Minibinder design against a Thermoprotei ASCH domain

A leucine at the very end of the target's chain marks one edge of this site, which runs across a pair of strands to a neighboring helix. The target is an ASCH domain-containing protein from Thermoprotei, possibly one domain of it, and the binder has 94 residues. All structures and binding effects here are computed, not measured, and may be mistaken.

Target sequence: MLKRLVFKLDYAGKILSGEKVTTIRMHASVREGDIVEVYVGHARVGKALITRVVKKRLSEVSDEEARLDGFRSREELIRALGKIYGKKRVEGDPEVYIIEFKLL

Starting binder: MSEKKLKKIKSLLLELFSGPMVVQQALRQFIKGNMSLKDAKFIIKSLGGKNSKIFNKFFEIVDEEKLSEEEVRKLVKEAHIEHEKKKAEKGENQ

Folding the sequences together gives this model.
């Protein structure tokens, strides 16, 4: 049984186009080398290889890393994370996982 | 299936492979067996923009002709190969 990465449908275009090649989450159940199923909403859209998992503080996430996550800048990423997790949690400089994946 | 409908299907598929990357990638994942036809239809209808209408015309023929998912995959694969050949002949990407 393969692990899954599940995304909101909003991200389907960015994932399928190759604009979004990472997901940044506060928890990670996947490891480098895992092959996972990729879902957007209820649709299975493929399999992916997890190519890297990096844990760092949110303050250490760069503009380049934000762009690989499908955002125009670090500021845009921070705003999006604030909407998901709450502004106070994001302002507390939490540890996050940058999960890099490659659709197969 | 009639020659006319086969020609129409291939023309529609070539148009789809020239469309947005989200459409192209959905078709590639379908070819590889990583995405079902049902899920490819959902993705292309939701995110394909103008290409959702082209896909609907293609799918109407699929339904009319009662093509199996395997038969559809074969047609999509052939169209992908033809699309890549035409790109190489034009020298548009090396």
């Amino acid at each position: 049984m393969l692990k899954r990465l599940v995304f909101k449908l909003d991200y389907a275009g960015k994932i399928l186009s190759g604009e979004k090649v990472t997901t940044i989450r506060m928890h990670a159940s996947v490891r480098e080398g895992d092959i996972v199923e990729v879902y957007v909403g209820h649709a299975r859209v493929g399999k992916a290889l997890i190519t890297r998992v990096v844990k760092k503080r949110l303050s250490e996430v760069s503009d380049e890393e934000a762009r690989l996550d499908g955002f125009r800048s670090r500021e845009e990423l921070i705003r999006a994370l604030g909407k998901i997790y709450g502004k106070k949690r994001v302002e507390g400089d939490p540890e996050v996982y940058i999960i890099e994946f490659k659709l197969l | 299936m009639s020659e006319k409908k086969l020609k129409k299907i291939k023309s529609l598929l070539l148009e789809l492979f020239s469309g947005p990357m989200v459409v192209q990638q959905a078709l590639r994942q379908f070819i590889k067996g990583n995405m079902s036809l049902k899920d490819a239809k959902f993705i292309i209808k939701s995110l394909g923009g103008k290409n959702s209408k082209i896909f609907n015309k293609f799918f109407e023929i699929v339904d009319e002709e009662k093509l199996s998912e395997e038969e559809v995959r074969k047609l999509v694969k052939e169209a992908h190969i033809e699309h890549e050949k035409k790109k190489a002949e034009k020298g548009e990407n090396q």

The binder's second helix rests on target G13, L16 and S17 and reaches the terminal L104. The loop after it meets target R44 to G46, and the third helix covers target L9, A12, A43 and V45. Every change is in the binder. Each mutant is built on and compared with the baseline, the best design so far.

The first mutant, Q to R at position 25, D to E at 39 and E to D at 78, is predicted to weaken binding. In the baseline, binder Q25 lies on target L16, D39 lies on target A43, and E78 has no steady contact. The mutant cannot be placed reliably, so the cause is unclear.

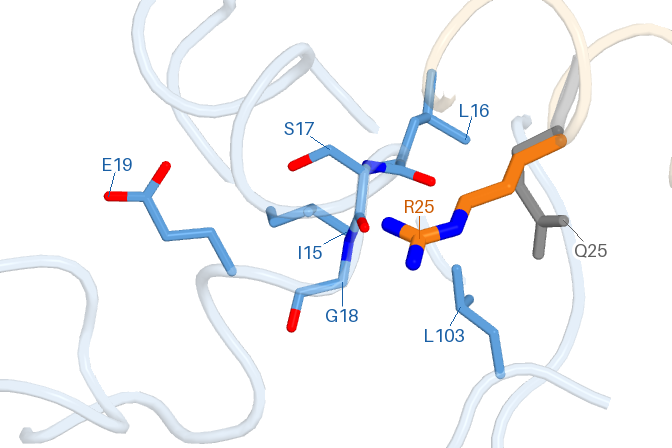
Q to R at 25, overlaid on the baseline pose near target L16 and S17, with the old side chain gray, the new one orange and target residues blue. Here and below, any dashes link polar atoms that lie close in one sampled model; the text follows the consensus of the predictions, so the two can differ.

With M to Q at position 35 and I to F at 43, predicted affinity falls sharply. Both original side chains rest on target V45. No dependable pose emerges, but a polar amide and a bulky ring may suit that small hydrophobic surface poorly.

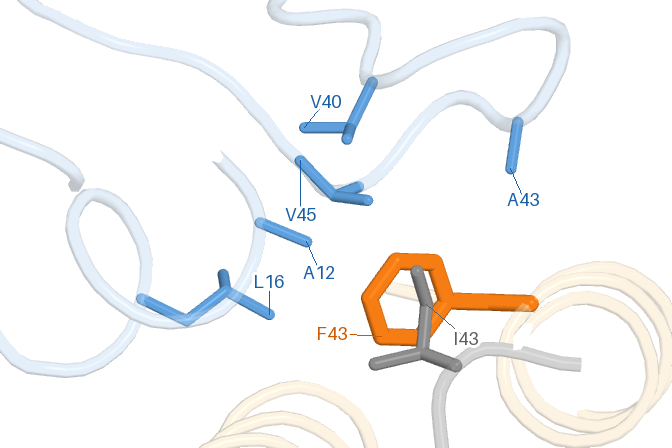
I to F at 43, with target L16, A43 and V45.

Combining Q to L at position 25, D to N at 39 and F to N at 42 is expected to reduce affinity. The binder's F42 ring covers target L9 and A43, which a short asparagine may not manage, though the mutant's placement is uncertain.

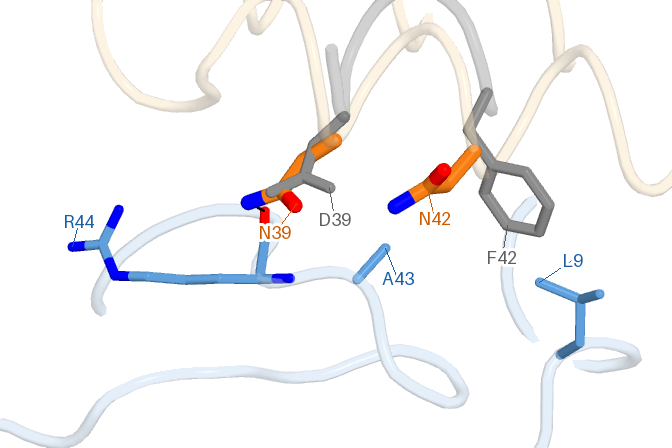
D to N at 39 and F to N at 42, with target L9, A43 and R44.

Q to R at position 29 with S to Y at 46 is predicted to strengthen binding. Binder R29 keeps the glutamine's hydrogen bond to the target L104 backbone, adds one to the V45 backbone and leans on L103. Its long, multiple-donor side chain plausibly suits exposed backbone oxygens. Binder Y46 grazes target L9, where serine had no steady contact. Both changes enter the baseline.

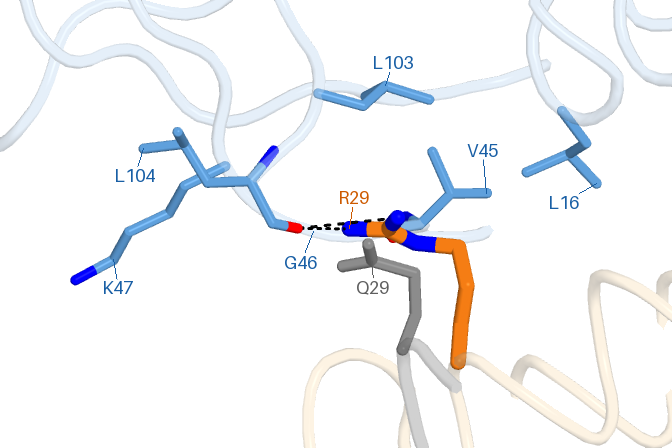
Q to R at 29, with target V45, L103 and L104.

Q to L at position 25, N to Y at 34 and D to V at 39 are expected to reduce affinity greatly. Binder N34 hydrogen-bonds to target R44 through its own backbone and also bonds to the L104 backbone. A ring may crowd this loop, but there is no reliable pose to check.

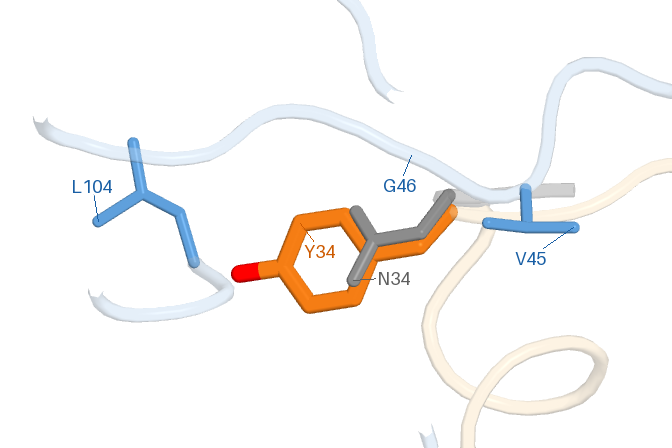
N to Y at 34, with target V45, G46 and L104.

Predicted affinity also falls steeply with D to I at position 39 and I to V at 43. Both baseline residues touch target A43. One change removes a charge near target R44 and the other shortens a hydrophobic side chain; either could explain why the mutant finds no settled position.

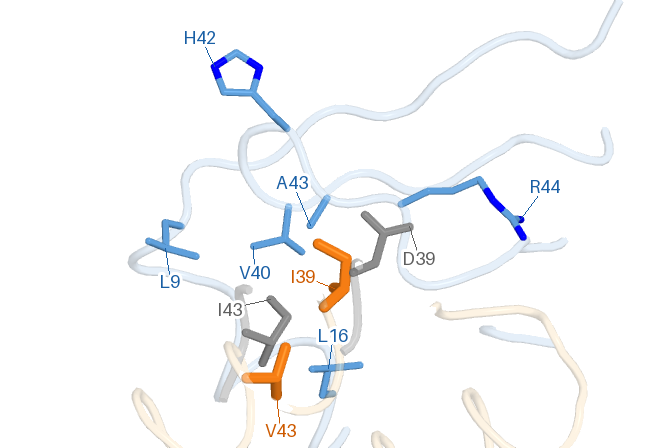
D to I at 39 and I to V at 43, with target L16, A43 and R44.

Q to W at position 25 with Y to L at 46 is predicted to weaken binding. The tryptophan spreads from target L16 onto G13 and S17, and the leucine sits against target L9. However, binder V22 loses target G13 and binder F42 loses L9, suggesting that the new contacts displace existing ones.

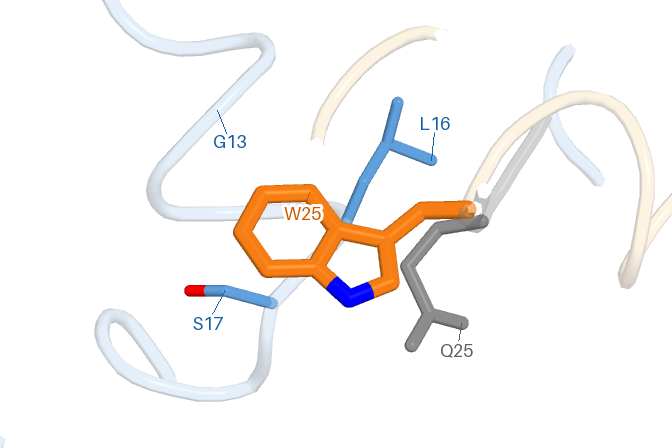
Q to W at 25, with target G13, L16 and S17.

For F to E at position 42 with L to Q at 47, predicted affinity rises. Binder E42 still touches target L9 and A43, and now lies against H42 and hydrogen-bonds to the backbone of H42 and A43. A carboxylate can accept bonds from backbone NH groups in this turn, which phenylalanine cannot. Binder Q47 gives up target L9 and just brushes A12, while binder V22 gains target A12 and I43 gains L16. The pair is carried forward.

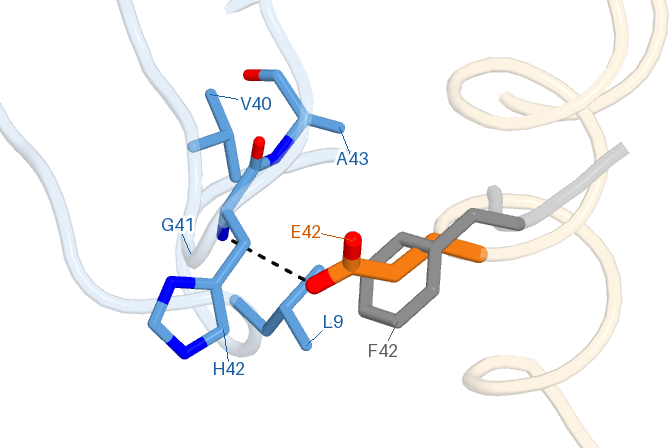
F to E at 42, with target L9, H42 and A43.

R to E at position 29 with Y to M at 46 is predicted to weaken binding severely. Glutamate cannot donate the arginine's bonds to target V45 and L104, and methionine replaces a ring that now covers target L9 and D10. These are likely costs, though the mutant's pose is unresolved.

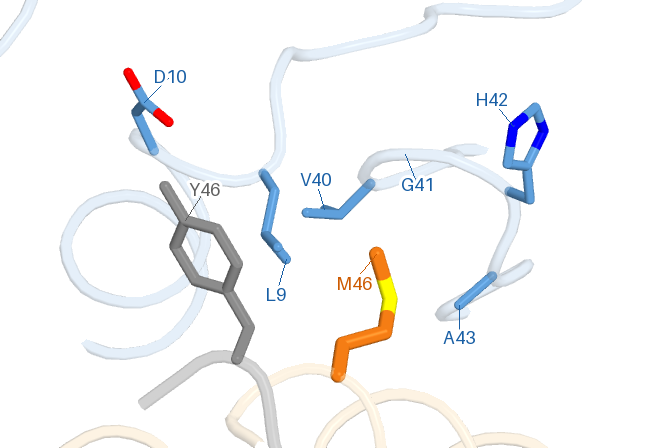
Y to M at 46, with target L9 and D10.

N to Q at position 34 and E to L at 42 bring a large fall in predicted affinity. Binder Q34 only skims target R44 to G46 and L104, without the backbone bond to R44. Binder L42 still touches target H42 and A43 but loses L9 and the hydrogen bonds. New packing elsewhere, including binder I43 on target V40, apparently cannot replace these polar anchors.

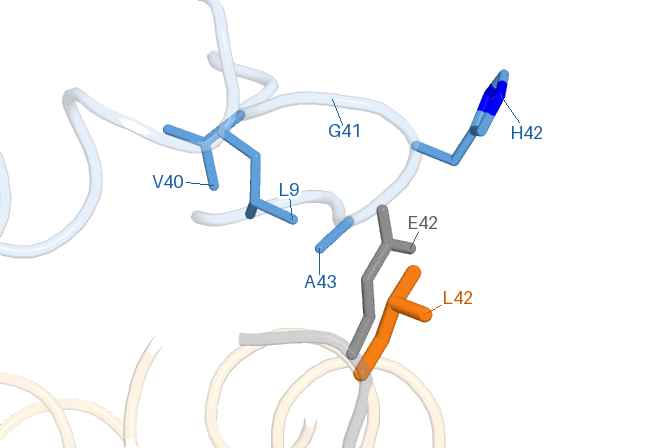
E to L at 42, with target L9, H42 and A43.

Q to W at position 25 with I to D at 43 is expected to reduce affinity markedly. The model offers no trustworthy arrangement, but binder I43 lies against target L16 and A43, where burying a charge would probably be costly.

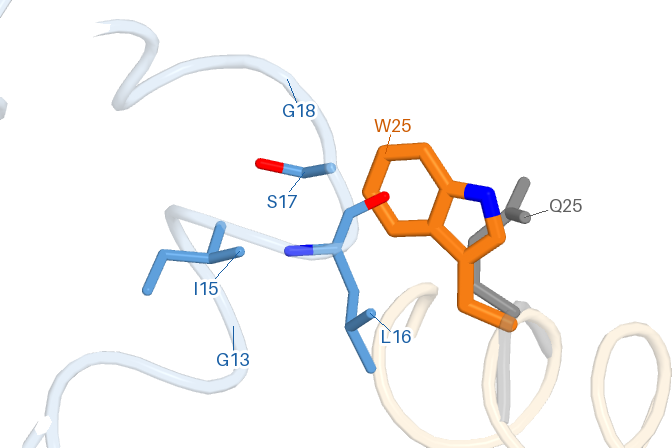
Q to W at 25, overlaid on the baseline pose near target G13, L16 and S17.

With R back to Q at position 29 and Y to F at 46, predicted affinity falls a long way. Binder F46 keeps target L9 and D10, whereas Q29 loses the bonds to target V45 and L104 and makes only glancing contact. Binder E42 also loses its bond to target H42, although D39 gains one to the R44 backbone. The contacts point to the arginine, but the missing tyrosine hydroxyl may matter too.

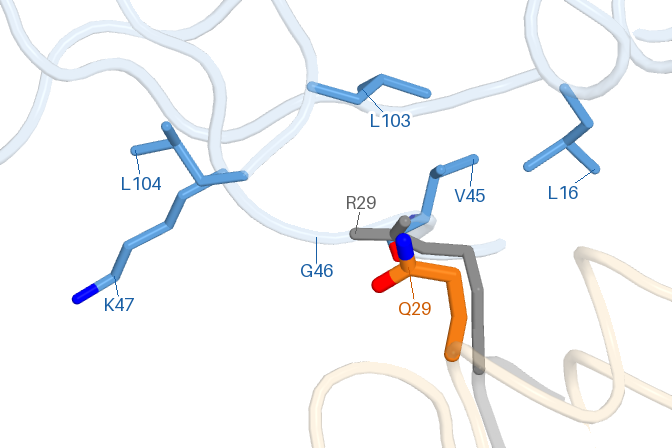
R to Q at 29, with target L16, V45 and L104.

I to Y at position 43 with Y to K at 46 is predicted to weaken binding substantially. No clear pose results. Tyrosine may be too large beside target L16 and A43, and lysine offers target L9 no flat face, even if its charge could suit D10.

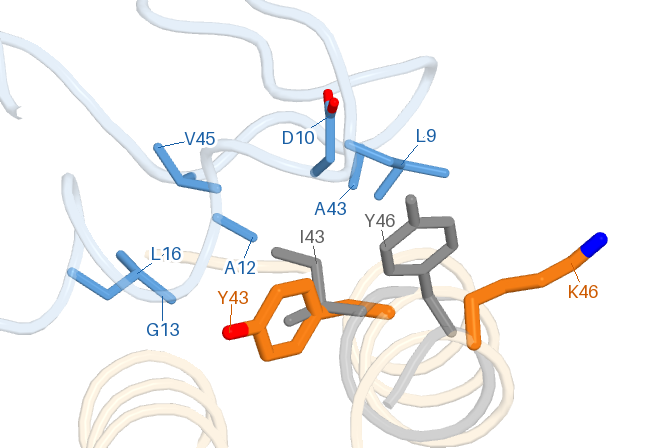
I to Y at 43 and Y to K at 46, overlaid on the baseline pose near target L9, D10 and L16.

V to I at position 22 and N to W at 34 are expected to reduce affinity heavily. Binder V22 sits against the small target residues A12 and G13, and the N34 loop runs close to target R44. Extra bulk at either could hold the chains apart, though the pose is too uncertain to tell.

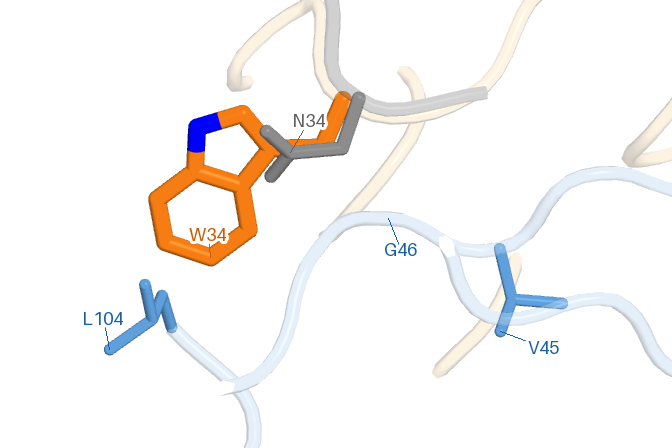
N to W at 34, with target V45, G46 and L104.

Predicted affinity falls sharply for D to H at position 39 with E to N at 42, and the binder has no well-defined placement. The changes remove one acid beside target R44 and another that bonds to target H42 and A43. The shorter, neutral asparagine may not reach that backbone.

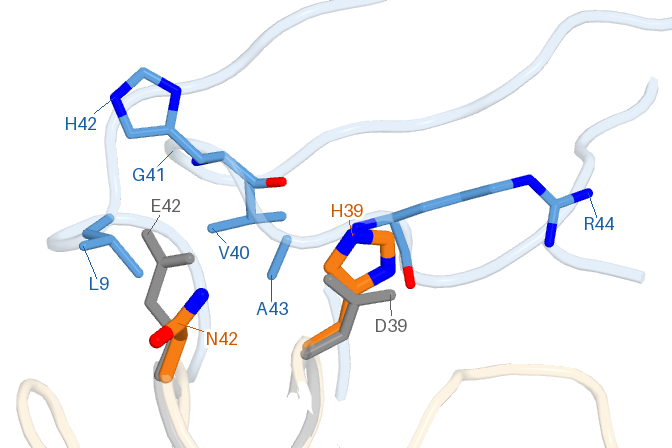
D to H at 39 and E to N at 42, overlaid on the baseline pose near target H42, A43 and R44.

N to D at position 34 with I to Q at 43 is predicted to weaken binding greatly. Aspartate keeps the shape of the loop residue by target R44, while glutamine brings a polar group to target L16 and A43. The latter looks more disruptive, but no credible pose confirms it.

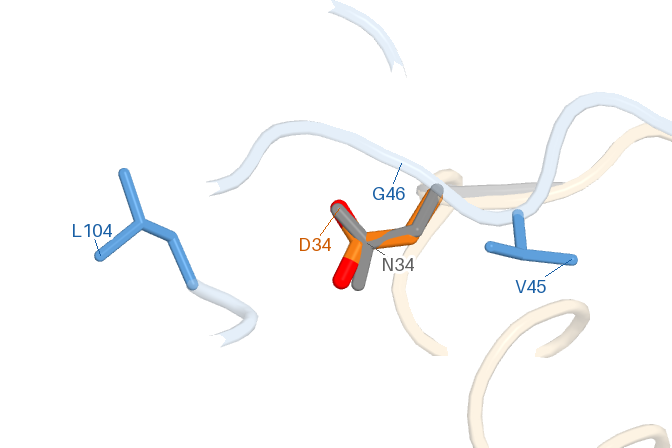
N to D at 34, overlaid on the baseline pose near target V45, G46 and L104.

Q to V at position 25 with Y to N at 46 is expected to reduce affinity considerably. Valine keeps target L16, and asparagine keeps target L9 but loses D10, while binder D39 gains a bond to the target R44 backbone. Less coverage may contribute, but these modest shifts do not explain so large a loss.

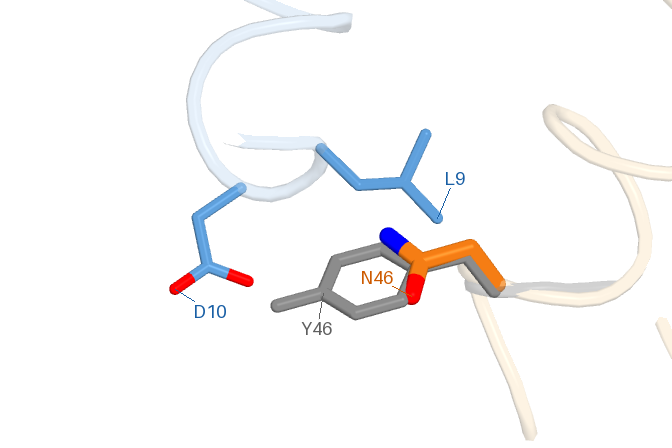
Y to N at 46, with target L9 and D10.

For I to Y at position 43 with Y to V at 46, predicted affinity again falls steeply. The mutant cannot be positioned with confidence. It may crowd target L16 and A43 while leaving L9 and D10 less covered.

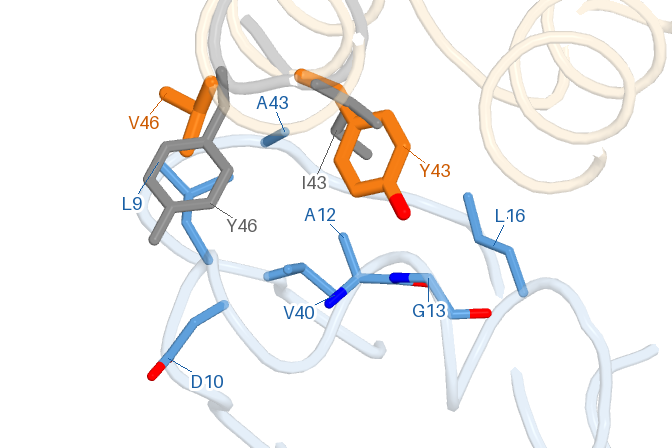
I to Y at 43 and Y to V at 46, overlaid on the baseline pose near target L9, L16 and A43.

Q to L at position 25, N to D at 34 and E to L at 84 are expected to enhance affinity. Binder L25 extends from target L16 onto S17, plausibly a better hydrophobic match. Binder D34 keeps the backbone bond to target R44 and adds contact with G46, and R29 settles against target L103. Position 84 has no steady contact before or after. All three changes are kept. L25 and D34 each appeared in losing mutants, so those losses may reflect the accompanying changes or the earlier baseline.

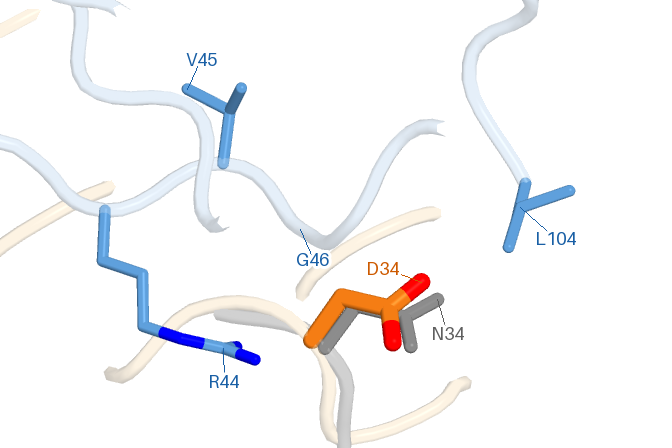
N to D at 34, with target R44, G46 and L104.

This mutant is the best design, with a confidently modelled interface and much stronger predicted binding than the start.

Final binder: MSEKKLKKIKSLLLELFSGPMVVQLALRRFIKGDMSLKDAKEIIKYQGGKNSKIFNKFFEIVDEEKLSEEEVRKLVKEAHIEHLKKKAEKGENQ

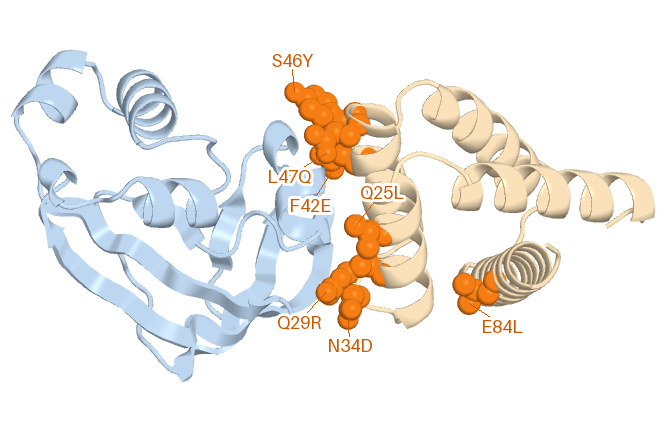
The final complex, target pale blue and binder pale orange, with side chains that differ from the start as orange spheres.

The predictions favor a hydrophobic center flanked by hydrogen bonds to the target's backbone, though no change was tested alone. On the binder, they favor arginine at 29 for target V45 and L104, glutamate at 42 for target H42 and A43, and a compact aspartate or asparagine at 34, whose backbone meets target R44. Binder D39 and Q47 add backbone bonds in the final model, the former to target R44 and the latter to D10 and G13. The favored packing comes from binder V22 on target G13, L25 on L16, M35 on V45, I43 among A12, L16 and A43, and Y46 over L9 and D10. The predictions argue against larger side chains at 34, tryptophan at 25, losing the donors at 29 or the acid at 42, and replacing D39, I43 or Y46, since every such mutant fares worse than its baseline.